User: The target is the bacterial HTH-type transcriptional repressor KstR2.

Target sequence: MGNREKIVEAALHSFTHKGFHQTSMRDIAQAAGVSVGNLYNHFSGKEALIGEIALLENGVFAEFAAGLLADRKRPKEALSAFFTAYHAFVAEPDNVQLSAEIVAEVARNPALAEPFSANQRQLIEALATTIAEAQQIGEIAPAIAPLPLAQLVLDVIESQAWRQAIFASPSPEAITPVRLLEQLLYRQP

Starting nanobody: EVQLVESGGGVVQPGGSLRLSCAASGFTDDLLLMYWYRQAAGIERELIASIDSGGEAIYVDSVKGRFTISRDNSENTMYLQMNSLRAEDTGLYYCASLVMNKKYGRNVVSFYWGQGTLVTVSS

The predicted pose of the binder on its target:
Amino acid sequence: MGNREKIVEAALHSFTHKGFHQTSMRDIAQAAGVSVGNLYNHFSGKEALIGEIALLENGVFAEFAAGLLADRKRPKEALSAFFTAYHAFVAEPDNVQLSAEIVAEVARNPALAEPFSANQRQLIEALATTIAEAQQIGEIAPAIAPLPLAQLVLDVIESQAWRQAIFASPSPEAITPVRLLEQLLYRQP
Amino acid sequence: EVQLVESGGGVVQPGGSLRLSCAASGFTDDLLLMYWYRQAAGIERELIASIDSGGEAIYVDSVKGRFTISRDNSENTMYLQMNSLRAEDTGLYYCASLVMNKKYGRNVVSFYWGQGTLVTVSS
């Protein structure tokens, strides 16, 4: 693993576990085992390292989008598989922790937002496409447009993941977001 | 290196049964979902069934009641029990898995595909 990769790994670990504001460039260089000078040869500051997080997210969202679109004839089944996999991914404690740090920084510095917005568009568009296909064959009612429903899917799964991480206890009735979305979206036979 | 290896394909008469296996190797992290797909000649690959790590399964309508997917998490192996086979079930059967790994300390997901095992239903 080269120095650039060591720097990225150290930065992501530190942002996740220590926090973005609490992590200095010197902290990252020390954790990566590189000189501060070498670190600055690769990255101009902590904000540039946020760009690496957006790049990793792009890869993840591309894989989820590919899974949704892999079988265009089975949209309900593709959606249910996505609900399960996306929930498992976003509910990982380290993913929740890092996401919280990123949201805070992007909210304070909108110049950092564009790569994350592009990632969101990619995932939402694939999800909306699959929802529209399910609507066309009668598996989902057509009353609400695919884009708002795609946003709702992400909101439900992500919000439940945050609640679990923040409160550290399962919901008493434990209807999973996967089962809730299936019950809300799919038409009964 | 992550590899999925299918086995159990063969030739069977209509109404017969086969049991497919998919052994996953090289994984150090979570197999979030495992899938069976099939591809008949001249047709796009289609999803048959999927199963999550807790054993919850999803089936397409054409195989419900005839096929049963299961997984053994201790062996990282998935199975497809195929009963009441029909000529339309003929095709190349692929295992696939969505795997959560670490890259630079961050969770990522990747799709992996097996090479396929051939099932032929003919008299």

Expert: All the structures and binding outcomes discussed here are computed predictions, not measurements.

User: Explain whether the Glu56Asp/Tyr104Phe design gains or loses affinity compared with the starting nanobody.

Expert: It loses a great deal of predicted affinity, so the start remains the incumbent. The binder's Tyr104, in CDR3, rests against target Glu5, Val8, Glu9 and Leu56, while its CDR2 Glu56 only grazes target Arg179. With the tyrosine's hydroxyl removed and the acid shortened, no reliable complex emerges. Either substitution could be responsible.

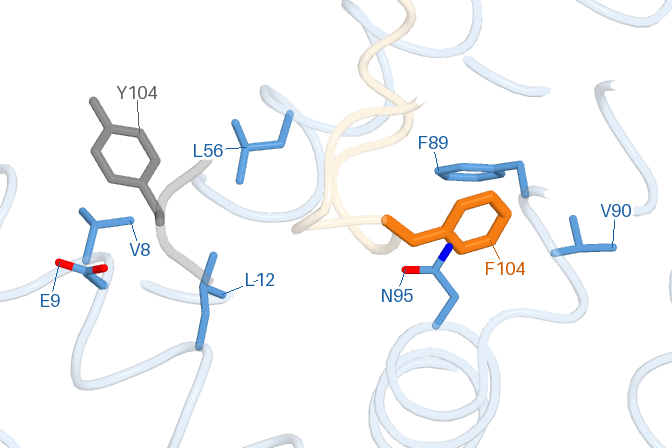
Tyr104Phe is overlaid on the earlier pose near target Val8, Glu9 and Leu56, with the old side chain gray, the new one orange and target residues blue. Dashes in these pictures mark polar contacts in a single prediction; the text goes by what most predictions agree on, which may be fewer bonds.

User: I'm thinking about Leu32Tyr/Ile58Leu for the binder. Is it worth it?

Expert: Probably not; binding is predicted to fall sharply. In the incumbent, CDR1 Leu32 meets target Ala88, and CDR2 Ile58 meets target Glu77 and Ser80. Tyrosine adds bulk and leucine moves a branch point, so either might spoil the fit, but the design's placement is too uncertain to tell.

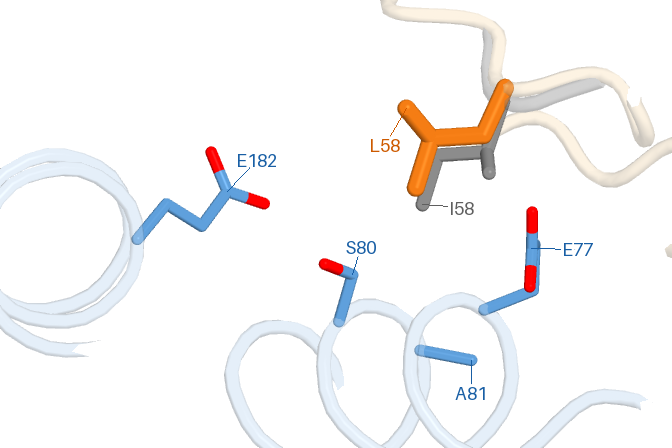
Ile58Leu is overlaid on the earlier pose beside target Glu77 and Ser80.

User: Would Leu98Val tighten or loosen the grip on the target?

Expert: Loosen it considerably, the prediction says. The binder's Leu98, in CDR3, lies against a hydrophobic patch formed by target Phe64 and Ala85. Valine is one carbon shorter and may not reach that patch, and the design finds no dependable binding position.

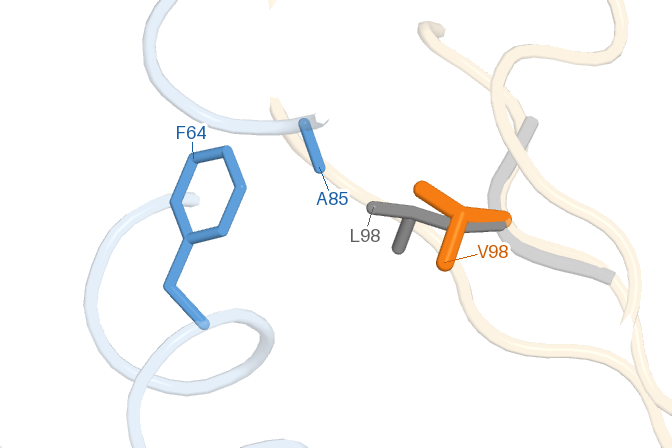
Leu98Val is superimposed on the earlier pose with target Phe64 and Ala85.

User: Is the Lys103Glu/Val108Ala design a weaker or stronger partner?

Expert: Much weaker, it appears from the model. The incumbent's CDR3 sets Lys103 against target Leu56 and Val108 against target Val60. Reversing the charge near an acid-rich surface could hurt, as could trimming a hydrophobic contact. No clear pose remains, and the two effects cannot be separated.

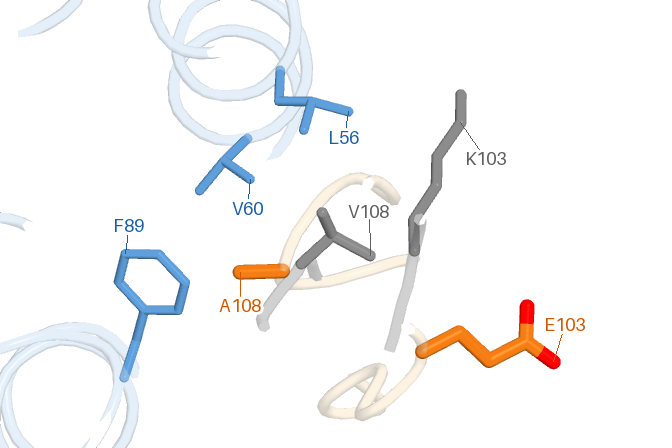
Lys103Glu/Val108Ala is overlaid on the earlier pose near target Leu56, Val60 and Phe89.

User: Would you expect Ile58His/Lys103Ile to loosen this binder's hold?

Expert: Yes, the predicted hold loosens greatly. A polar ring replaces the binder isoleucine that touches target Glu77 and Ser80, and a shorter, branched side chain replaces the flexible lysine beside target Leu56. The design cannot be placed with confidence, and which change matters is unknown.

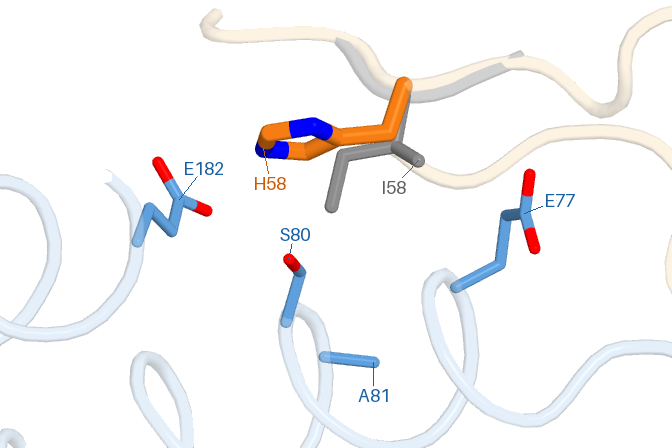
Ile58His is superimposed on the earlier pose beside target Glu77 and Ser80.

User: Explain whether Ser110Tyr gains or loses affinity compared with the incumbent.

Expert: It loses predicted affinity by a wide margin. CDR3 Ser110 only brushes target Glu63, and with tyrosine there the complex is no longer well defined. The contacts do not explain why.

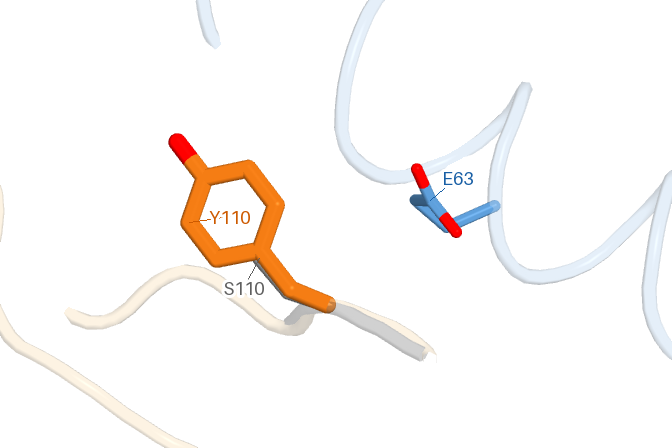
Ser110Tyr is overlaid on the earlier pose next to target Glu63.

User: Is Leu98Met/Arg106Ile worth making?

Expert: Probably, yes. A large gain in binding is predicted, and this design becomes the incumbent. In CDR3, Ile106 touches the same target residues as the arginine it replaces: Leu12, Leu56 and the target's own Leu98. A cluster of leucines plausibly suits a hydrocarbon side chain better than a charged one, which is costly to take out of water. The binder's Met98 keeps target Phe64 but drops Ala85 in this structure. Because the substitutions arrive together, neither can take sole credit.

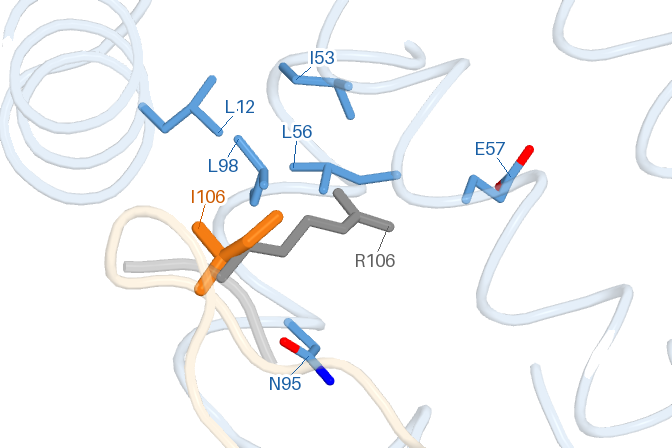
Arg106Ile is shown among target Leu12, Leu56 and Leu98.

User: Would Tyr35Trp/Ser110Thr tighten or loosen that incumbent's grip?

Expert: Loosen it markedly, in the model. CDR1 Tyr35 sits against target Ala81, whereas tryptophan hardly reaches it despite being larger. The binder's Ile58 also loses target Glu77 and Ser80, suggesting that the bulkier ring shifts this side of the interface. Its Thr110 skims target Glu63 just as serine does, though it may still share the blame.

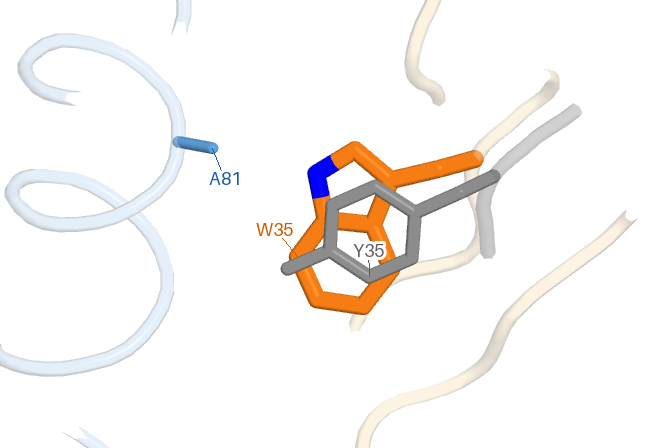
Tyr35Trp is shown beside target Ala81.

User: Does Leu32Tyr/Tyr104Phe make a weaker or stronger partner?

Expert: A far weaker one, by prediction. The binder gains bulk next to target Ala88 and loses a hydroxyl from the ring lying on target Glu5, Val8, Glu9 and Leu56, leaving no trustworthy pose. Each substitution now features in two losing designs, but neither appears alone.

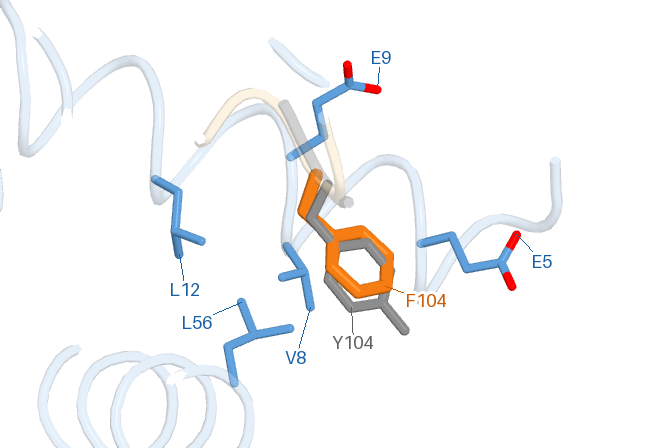
Tyr104Phe is shown with target Glu5, Val8, Glu9 and Leu56.

User: Would you expect Leu33Ile to loosen the hold?

Expert: No, it tightens the predicted hold, and Ile33 joins the incumbent. CDR1 Leu33 touches target Ala81, Thr84 and Ala85, while isoleucine keeps only Ala81 here. The binder also gives up Leu32's contact with target Ala88 and a salt bridge from Glu56 to target Arg179. In exchange, its Phe111 settles on target Gly67 and its Trp113 on target Ala70. Branching closer to the backbone may let the nanobody seat itself differently, with the benefit arising away from the substitution.

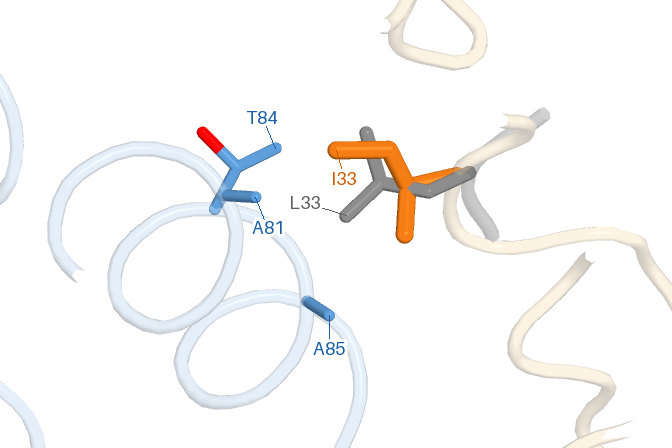
Leu33Ile is shown facing target Ala81, Thr84 and Ala85.

User: Explain whether Tyr104Asn gains or loses affinity against this incumbent.

Expert: It suffers a large loss of computed affinity. Tyrosine spans target Glu5, Val8, Glu9 and Leu56, but the small, polar asparagine reaches only Glu9. The binder's Lys103 also loses target Leu56, and its Ile106 loses target Leu98, so the ring probably helps seat the neighbouring stretch of CDR3.

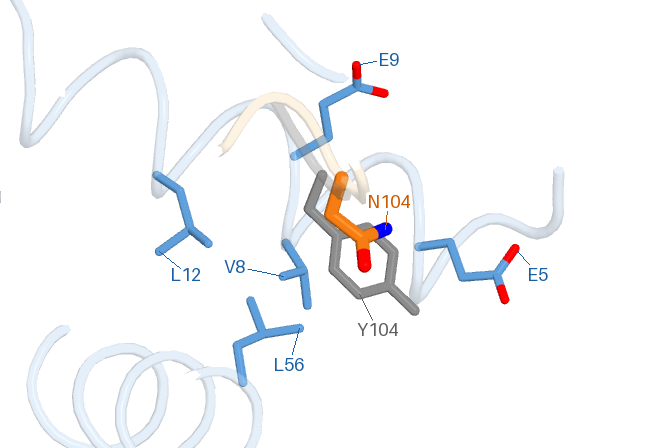
Tyr104Asn is shown near target Glu5, Val8, Glu9 and Leu56.

User: I'm considering Val108Leu. Is it worthwhile?

Expert: Probably not; a steep fall in binding is predicted. The binder's Leu108 keeps valine's contact with target Val60 and extends to target Leu56, but its Lys103 loses that same leucine. The longer side chain may be crowding out a neighbour, so an added contact need not be a gain.

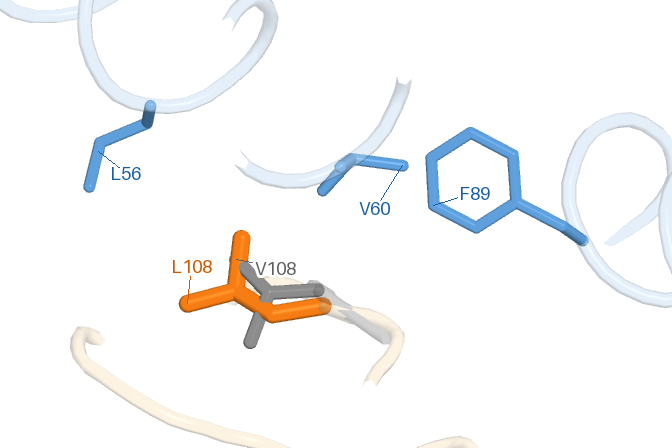
Val108Leu is shown with target Leu56, Val60 and Phe89.

User: Would Ser50Asn/Ser110Tyr tighten or loosen the grip?

Expert: Tighten it, according to the prediction, and both substitutions enter the incumbent. The binder's Tyr110 lies against target Glu63, which serine only grazes, while CDR2 position 50 trades a faint touch on target Ala81 for one on Glu77. Elsewhere, binder Asn107 gains a hydrogen bond to target Glu92, and binder Leu32 and Leu47 pick up target Ala88 and Arg74. Binder Asp52, Ile58 and Val60 release target Thr84, Ser80 and Glu77, respectively.

Ser110Tyr alone fares badly in the starting nanobody, so its effect seems to depend on context. Asn50, the substitutions already carried forward, or both could make the difference.

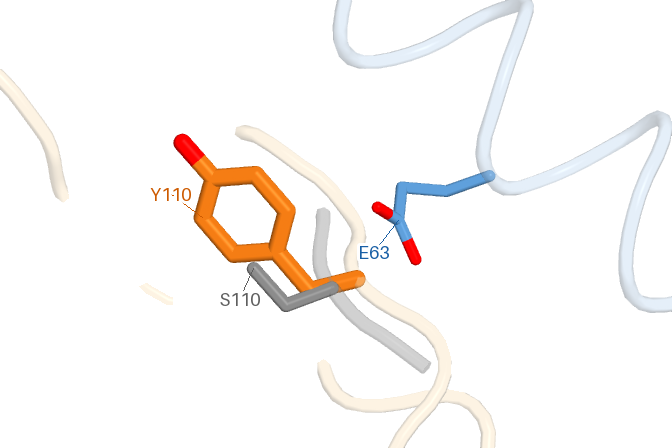
Ser110Tyr is shown beside target Glu63.

User: Is the Tyr104His design a weaker or stronger partner?

Expert: Much weaker, as modelled. Histidine keeps an aromatic ring, but a smaller, more polar one that may cover target Val8 and Leu56 less well than tyrosine does. No convincing pose is available to check that idea.

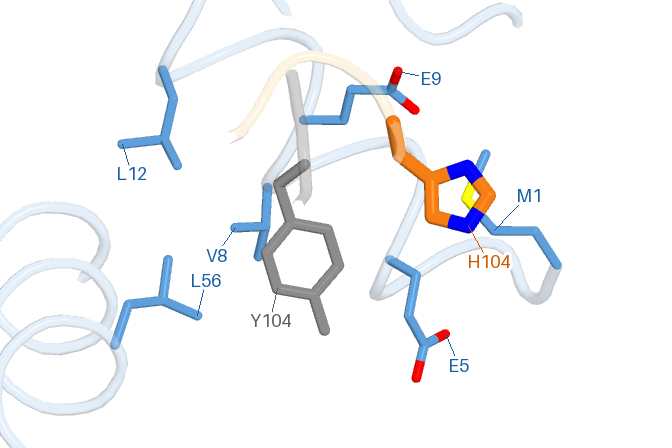
Tyr104His is shown among target Glu5, Val8, Glu9 and Leu56.

User: Would you expect Tyr110Ser/Phe111Pro to loosen the hold?

Expert: Yes, it is expected to loosen substantially. The incumbent's CDR3 Phe111 makes a backbone hydrogen bond to target Glu63 and covers target Gly67 and Ala70. Proline, with neither a backbone NH nor an aromatic ring, merely leans on Glu63, and Ser110 has no consistent contact to replace tyrosine's. Framework Tyr37 and Leu47 also lose their packing against target Ala70 and Asp71. A regained salt bridge from binder Glu56 to target Arg179 does not compensate. Both substitutions could contribute.

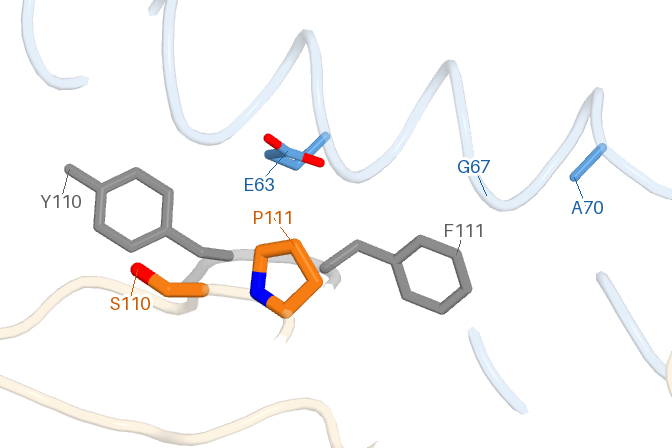
Tyr110Ser/Phe111Pro is shown with target Glu63, Gly67 and Ala70.

User: Explain whether Ile58His/Tyr104Val gains or loses affinity.

Expert: It loses heavily in predicted affinity and has no settled pose. The incumbent's Ile58 only just touches target Glu77, whereas its Tyr104 bridges target Glu5, Val8, Glu9 and Leu56. Losing the ring is the likelier cause, given the single substitutions at 104, but His58 cannot be cleared.

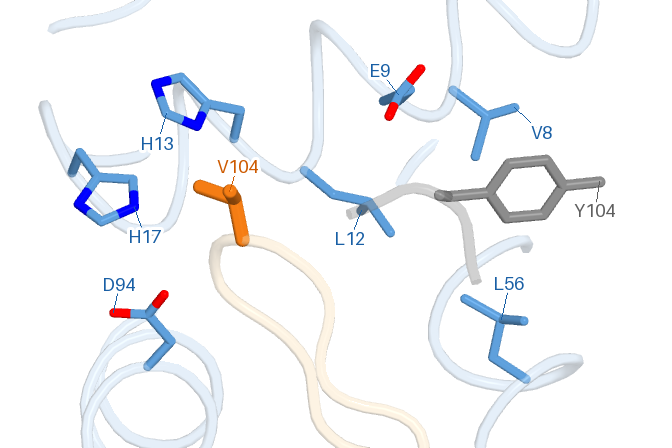
Tyr104Val is overlaid on the earlier pose near target Val8, Glu9 and Leu56.

User: What about Ile106Thr? Is it worth it?

Expert: Probably not; binding is predicted to drop a long way. Threonine branches like isoleucine, but it is smaller and brings a hydroxyl to target Leu12, Leu56 and Leu98, whose side chains offer no hydrogen-bond partner. The design has no reliable placement, consistent with this patch preferring a nonpolar residue.

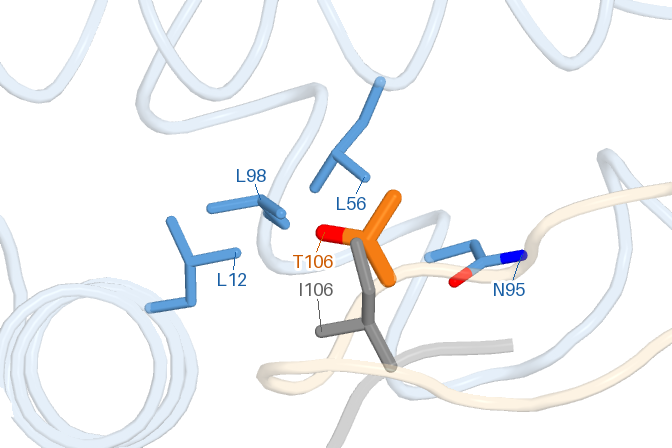
Ile106Thr is superimposed on the earlier pose among target Leu12, Leu56 and Leu98.

User: Which design is best overall?

Expert: The one carrying Leu33Ile/Ser50Asn/Leu98Met/Arg106Ile/Ser110Tyr. It is predicted to bind far better than the start, with a confidently modelled interface.

Final sequence: EVQLVESGGGVVQPGGSLRLSCAASGFTDDLLIMYWYRQAAGIERELIANIDSGGEAIYVDSVKGRFTISRDNSENTMYLQMNSLRAEDTGLYYCASMVMNKKYGINVVYFYWGQGTLVTVSS

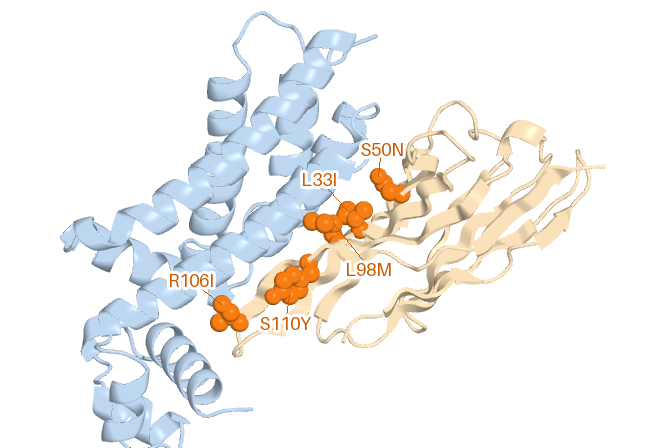
The whole final complex is shown with the target pale blue, the binder pale orange and the side chains that differ from the start as orange spheres.

User: What does this target want from a binder?

Expert: The predictions favor closely fitted, largely hydrophobic packing across its helices, led by CDR3. That means tyrosine at binder position 104, over target Glu5, Val8, Glu9 and Leu56, and nonpolar isoleucine at 106, against the target's leucine cluster. Position 98 seems to need the reach of methionine or leucine toward target Phe64, while compact valine suits 108 beside target Val60. Hydrogen bonds supplement this packing, from binder Asn107 to target Glu92 and, through backbone atoms, from binder Phe111 and Leu47 to target Glu63 and Asp71.

In CDR1, the predictions favor Ile33 near target Ala81, with Leu32 and Tyr35 retained. The binder's Tyr110 is supported only alongside Asn50 and the earlier gains.

They disfavor smaller residues at 104, threonine at 106, valine at 98 and leucine at 108. Larger rings at 32 or 35, phenylalanine at 104, proline at 111 and replacements at 58 or 103 also look risky, though that evidence comes only from paired substitutions.